Stepwise mutation of an antibody Fv against a lipocalin-like domain-containing protein

The target was a lipocalin-like domain-containing protein from Flavobacteriaceae, with the sequence: MKIKKLLPFIFGLIFTTISCSSDDVDLNPNYPSEFINTWLESYEESYGIYRPSDYKIFPESIYRQSYTFMINNECEYLVLSPVDAHYIEKGYWEYIEKDNVINIYNPDKELFKKLKVTSIAAELLQIE

The starting Fv (each chain numbered sequentially, with H: marking heavy-chain, L: light-chain and no prefix target residues) was: VH: EVQLQQSGTVLARPGASVKMSCEASGYTFAYPFFHWVKQRPGQGLEWIGAILLKNGETSYIQKFKGKAKLTAVTSTTSVYMELSSLTNEDSAVYYCTLDDDDRMLDYWGQGTLVTVSA VL: EIVLTQSPVTLSVTPGDSVSLSCRASRDIVIHLHWFQQTSHESPRLLIKYASVRESGIPSRFSGSGSGTDFTLSINSVETEDFGMYFCQQGFSLPITFGGGTKLEIK

This is the structural model for those sequences.
Amino acid sequence: MKIKKLLPFIFGLIFTTISCSSDDVDLNPNYPSEFINTWLESYEESYGIYRPSDYKIFPESIYRQSYTFMINNECEYLVLSPVDAHYIEKGYWEYIEKDNVINIYNPDKELFKKLKVTSIAAELLQIE
Amino acid sequence: EVQLQQSGTVLARPGASVKMSCEASGYTFAYPFFHWVKQRPGQGLEWIGAILLKNGETSYIQKFKGKAKLTAVTSTTSVYMELSSLTNEDSAVYYCTLDDDDRMLDYWGQGTLVTVSA
Amino acid sequence: EIVLTQSPVTLSVTPGDSVSLSCRASRDIVIHLHWFQQTSHESPRLLIKYASVRESGIPSRFSGSGSGTDFTLSINSVETEDFGMYFCQQGFSLPITFGGGTKLEIK
């Protein structure tokens, strides 16, 4: 009598969850060209309004957010630190058209900000 | 859901030290900045200082330099505040709060009551 | 240091009344003023951010207005759960500071 213990191989299908925090994040390479700019927070106009850095002479402020979106999913942004001086950091970005969202990642590929885009034009980026 | 769980009530004598904790869960920010806020009974809110969990960098309002010490442990997503040389002026509720890189104190723990009495 | 001055210190009203709470900043902070509610036995809760933007889940009877140095929190038709303390907060410049608070109490 051949008893075939090959059924225990179903037990070997226990998925070894490879708990990867992957260092490689596949970023969406597609985005409207209008996003490629340096955007300064224009909070004097209204909450969530951003304008190109050459749109006007912005009043001096230590609290003015800045986003520079570049080709190849590269970006720069201001970190508004309560423990140190504010500083510019280089990271990565992608646009998720389905959700109208910009994801911004730090140099370690950790999510820094998720920006819900309500409008994009040559001289306007509006965030919710 | 972001949650901040603080350690329990402390009864202390003048001159002692106390260390309280705040454990965070449910956030997805790369740079969560933790803050501590003091509230004496029936009084307003007073900012003590802030700490970045990732690297332990701190800032304090001048009044609390030397009085409060903030530390962080990344493996448990926890921050701590130690108050030294306690007096009855240190009797208060101490809140742990979290901001998402905007200096707006979005999320608050339940508070830790410290009572200093002879 | 930016000083936030709240007035009145106490506001006594009957449920159904509409009220306004004031916060005045010692310097121009543009729109960077946030409002918190603290009811008895609870930690503060964010109501209004950036002077006028209602936080998710906050009832529409709460609204904020102002810019620069003068800010107002309005409660249209106060409900019984609204009684408690209200604080304004700025983080425009360190150190982070709060107003002294306004107590909303039943008349």

All structures were predicted, and each outcome came from a computed interface score that no experiment has confirmed.

Step 1, L:Y50F, scored about level with the starting design, which remained the reference. Tyrosine and phenylalanine both packed against Y47 of the target, suggesting that the hydroxyl at this CDR-L2 position contributed little.

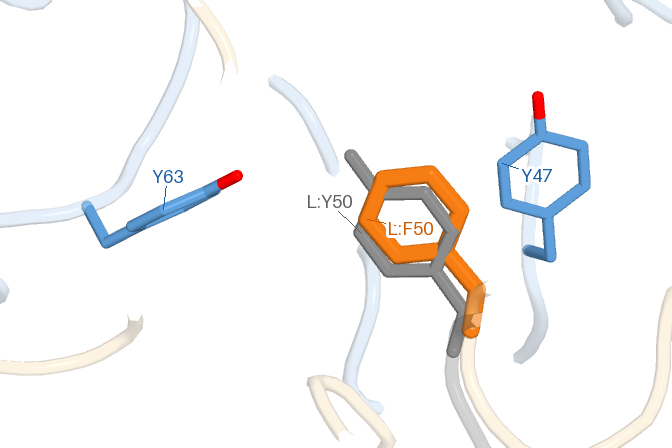
L:Y50F beside target Y47 and Y63, with the old side chain in gray, the new one in orange and target residues in blue. In every panel, a dashed line is a polar contact in that particular model; the text counts only contacts that most of the models share.

Step 2 combined H:T28I and H:A30I in CDR-H1 with H:A50M in CDR-H2 and was far inferior by the score. In the reference, H:T28 grazed L111, H:A30 lay against E110 and F112, and H:A50 met P82. The variant could not be placed reliably on the target. Larger side chains may have crowded the alanine sites, but no single mutation could be blamed.

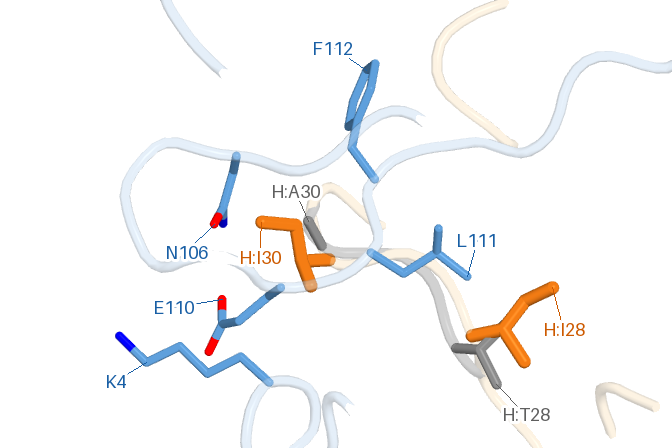
H:A30I and H:T28I with target N106, E110, L111 and F112.

Step 3 introduced L:H32Y in CDR-L1 with L:F92Y and L:L94W in CDR-L3, and was predicted to diminish binding sharply. Previously, L:H32 had contacted Y43 and Y63, L:F92 had touched Y63, and L:L94 had rested on P82. No dependable binding mode emerged, so excess bulk was only a possible explanation. The reference was kept.

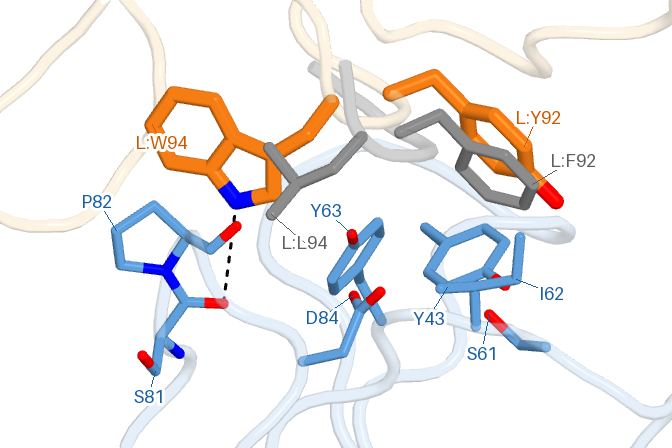
L:L94W and L:F92Y with target Y43, Y63, S81 and P82.

In step 4, H:A30Q, H:Y31F and L:Y50F together were inferior by the score. H:Y31 had packed on V79 and F112 and hydrogen-bonded to E89 and N106, whereas phenylalanine held no stable contact. H:Q30 kept the backbone bond to L111 but lost the alanine's packing. A new salt bridge from H:D101 to K113 evidently did not compensate. Because L:Y50F alone had been neutral, the CDR-H1 pair was the likelier cause.

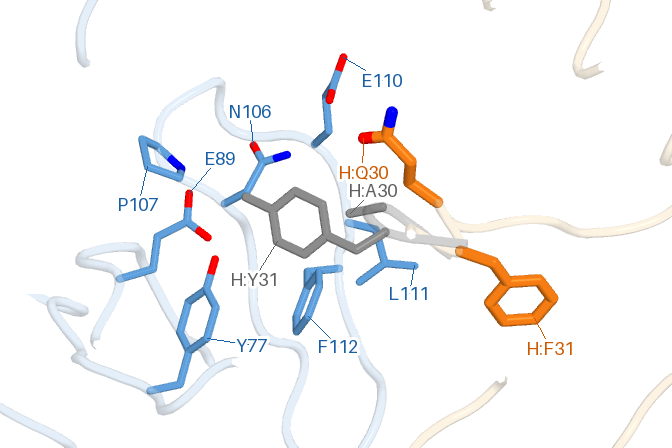
H:Y31F and H:A30Q with target E89, N106, L111 and F112.

Step 5, H:F33S in CDR-H1, left the score essentially unchanged and was not retained. Serine still touched P82 but no longer reached S81, and H:R103 lost its hydrogen bond to H86 of the target. A ring at this position therefore seemed dispensable.

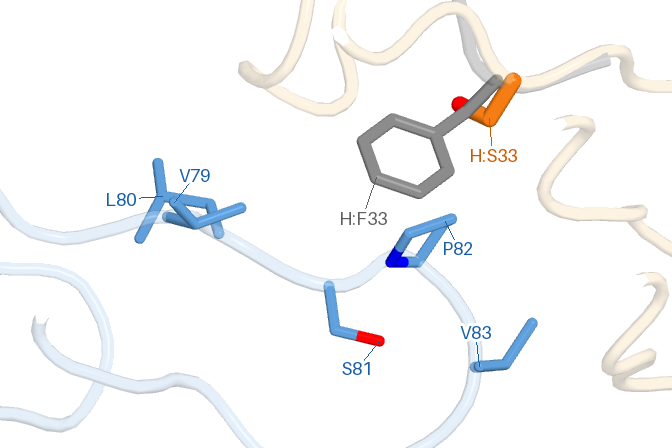
H:F33S with target S81, P82 and V83.

Step 6, H:D101N in CDR-H3, was predicted to boost binding and became the reference. Asparagine preserved the aspartate's packing on V79, L80 and F112 and its hydrogen bond to the L80 backbone, while adding one to the L78 backbone. Nearby, H:F33 gained packing on V79 and H:R103 on H86. An amide can donate as well as accept hydrogen bonds, and probably suited this stretch of backbone among nonpolar side chains better than a charged carboxylate.

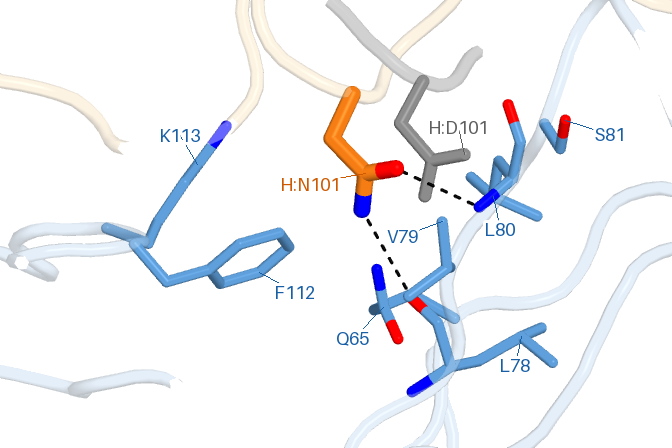
H:D101N with target L78, V79, L80 and F112.

Step 7, L:L94Y, made no appreciable difference to the score, and the reference stood. Where leucine had touched only P82, tyrosine also covered Y63 and S81. However, H:H35 left P82, and the hydrogen bonds from H:D102 to Y63 and from H:R103 to S81 disappeared, so gains and losses may have cancelled.

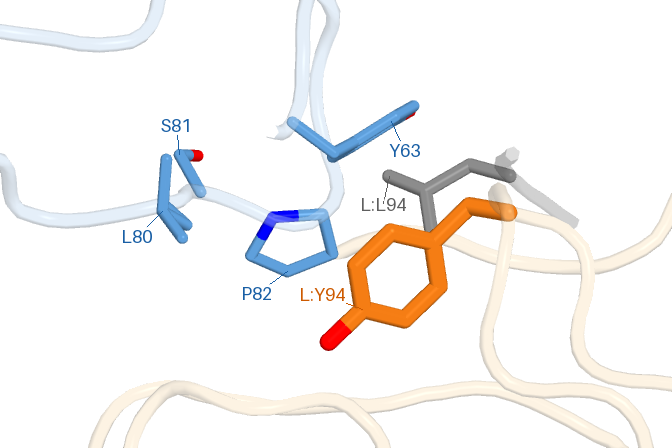
L:L94Y with target Y63, S81 and P82.

Step 8, L:S93G in CDR-L3, was neutral by the score and was not carried forward. Serine had made no persistent contact and glycine only brushed I62, consistent with a peripheral position in this design.

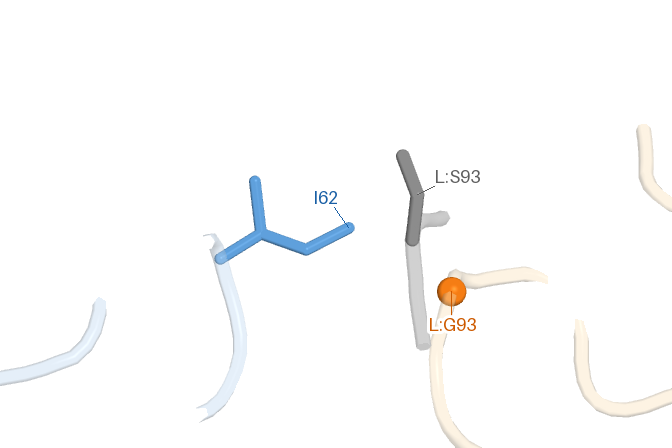
L:S93G with target I62.

Step 9 joined H:F29S in CDR-H1, H:T58L in CDR-H2 and L:H32N, and was predicted to diminish binding. H:S29 replaced faint contacts at L111 and F112 with a hydrogen bond to the F112 backbone, while H:L58, like the threonine, scarcely reached V83. L:N32 gave up the histidine's packing on Y43 and Y63. Losing those ring contacts was a plausible cause, although it was not tested separately.

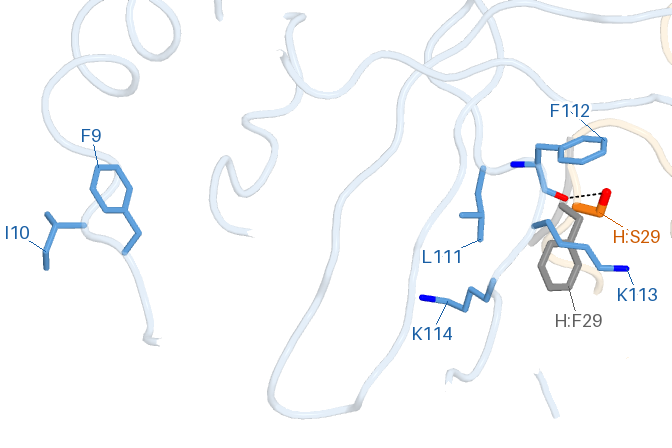
H:F29S with target L111, F112 and K113.

Step 10, H:R103A in CDR-H3, was superior by the score and was adopted as the reference. Arginine had hydrogen-bonded to H86 and the S81 backbone, whereas alanine packed on Y63. Meanwhile H:Y31 shifted its hydrogen bond and packing from E89 to Y77, and H:A30 lost contact with E110. The arginine's bonds may not have repaid the cost of confining a long, charged side chain at the interface.

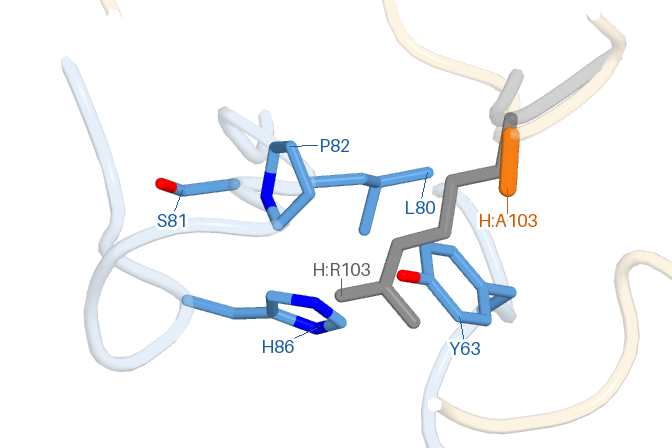
H:R103A with target Y63, S81 and H86.

In step 11, H:N101L was predicted to diminish binding greatly. Leucine lost the hydrogen bonds to the L78 and L80 backbone and only skimmed V79 through P82 and F112. H:A30 also came away from N106 and F112. Since leucine is close to asparagine in shape, the site appeared to require a polar group despite its hydrophobic surroundings.

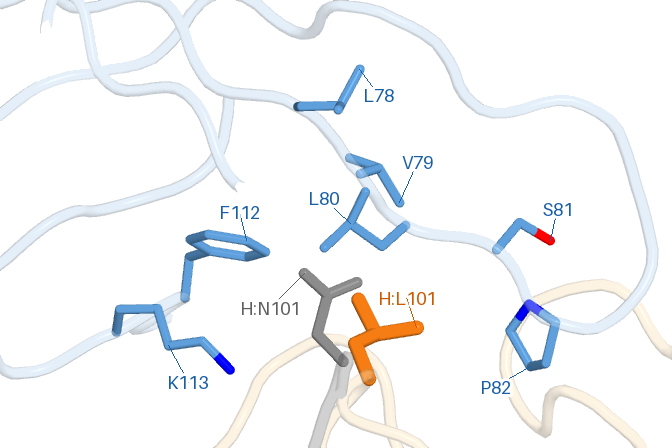
H:N101L with target L78, V79, L80 and F112.

Step 12, comprising H:I51F in CDR-H2, H:N101G and L:L94F, was markedly inferior by the score. H:F51 stayed as marginal to V83 as the isoleucine had been, and L:F94 added S81 to the P82 contact. H:G101 kept only a glancing contact with L80, forfeiting the asparagine's bonds and packing. Given step 11, this was the most likely cause, though the other mutations could have contributed.

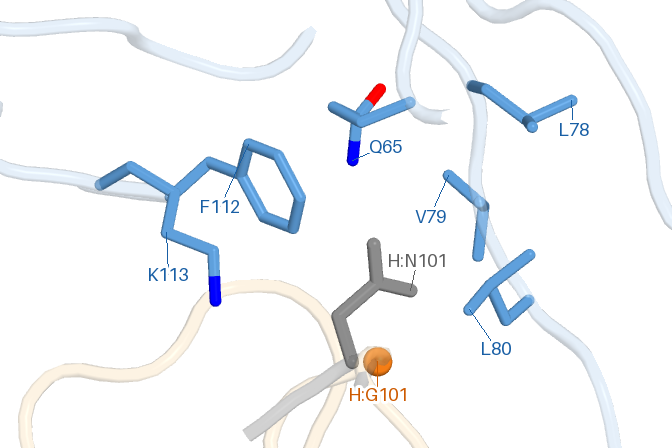
H:N101G with target L78, V79, L80 and F112.

Step 13 altered CDR-H2 with H:L52D, H:E57K and H:T58A, which were predicted to boost binding and all entered the reference. H:E57 had held a negative charge close to D84. Lysine kept the packing on V83 and formed a salt bridge with D84, while the other mutated positions remained at the fringe of V83. Turning repulsion into attraction was the simplest explanation, but H:E57K was never tested alone.

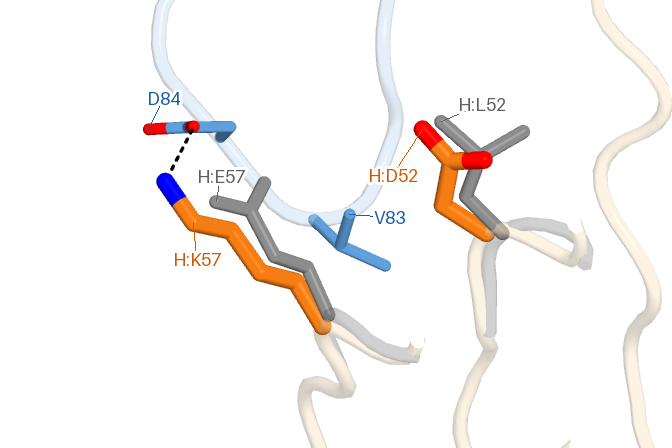
H:E57K and H:L52D with target V83 and D84.

Step 14, L:Y50E, was inferior by the score and was discarded. Glutamate still lay against Y47, so the contacts did not account for the decline. The earlier tolerance of phenylalanine suggested that Y47 was better matched by a ring than by an acidic side chain.

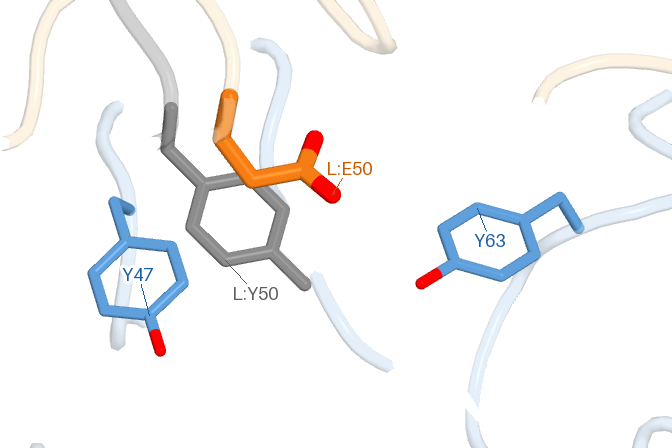
L:Y50E with target Y47 and Y63.

Step 15 paired H:A103L with L:L94Y and was superior by the score, giving a new reference. H:L103 extended the alanine's Y63 contact to L80. L:Y94 spread from P82 onto S81 and Y63, and its backbone hydrogen-bonded to Y63. CDR-H1 also rearranged: H:T28 replaced H:A30 in bonding to the L111 backbone, and H:Y31 moved from Y77 to the L80 backbone. As L:L94Y had been neutral alongside H:R103, the gain could have come from the new leucine or from both residues packing around Y63.

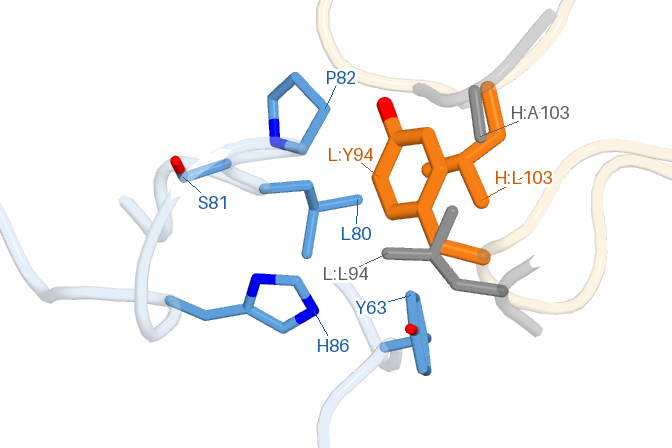
L:L94Y and H:A103L with target Y63, L80, S81 and P82.

Step 16, L:Y94T, was predicted to diminish binding severely. Threonine retained only the P82 contact, losing the packing on Y63 and S81 and the backbone bond to Y63. The hydrogen bonds recently gained by H:T28 and H:Y31 also vanished. A short, branched side chain probably could not fill a site that had accommodated leucine and tyrosine.

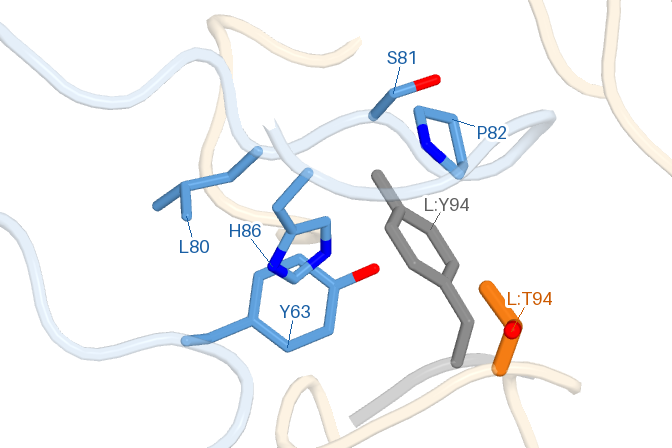
L:Y94T with target Y63, S81 and P82.

The best design overall was that of step 15, which was far superior to the start by the score and had a confidently predicted interface. It carried H:L52D, H:E57K, H:T58A, H:D101N, H:R103L and L:L94Y.

Its sequence was: VH: EVQLQQSGTVLARPGASVKMSCEASGYTFAYPFFHWVKQRPGQGLEWIGAIDLKNGKASYIQKFKGKAKLTAVTSTTSVYMELSSLTNEDSAVYYCTLDDNDLMLDYWGQGTLVTVSA VL: EIVLTQSPVTLSVTPGDSVSLSCRASRDIVIHLHWFQQTSHESPRLLIKYASVRESGIPSRFSGSGSGTDFTLSINSVETEDFGMYFCQQGFSYPITFGGGTKLEIK

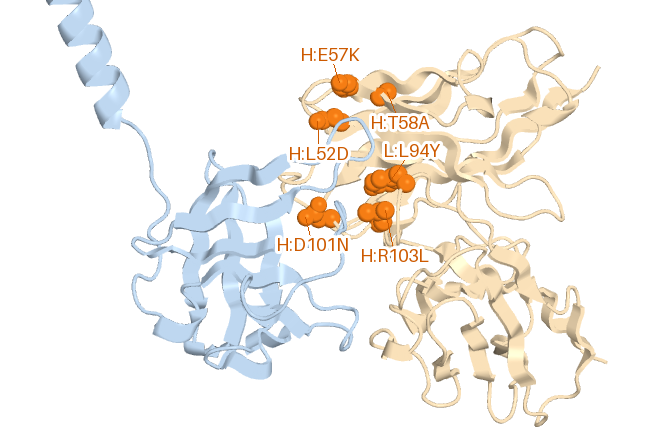
The whole final complex, with the target in pale blue, the binder in pale orange and side chains that differ from the start as orange spheres.

Taken together, the predictions favored a binder that followed the target from L78 to D84 and packed around Y63. The clearest preferences were H:N101, a neutral amide bonding to the L78 and L80 backbone, and a nonpolar residue in place of H:R103. The best combination set H:L103 against Y63 and L80, the large ring of L:Y94 across Y63, S81 and P82, and the positive charge of H:K57 opposite D84, although each arrived with other mutations. On the flanks, the predictions favored an aromatic residue such as L:Y50 against Y47 and, less certainly, keeping the small H:A30 and the ring of H:Y31 near F112, with L:H32 on Y43.

The predictions disfavored leucine, and probably glycine, in place of H:N101, threonine in place of L:Y94 and glutamate facing Y47. An acidic residue beside D84 also appeared unfavorable. Enlarging several interface residues at once was risky, as the grouped mutations of steps 2 and 3 left no reliably modelled complex.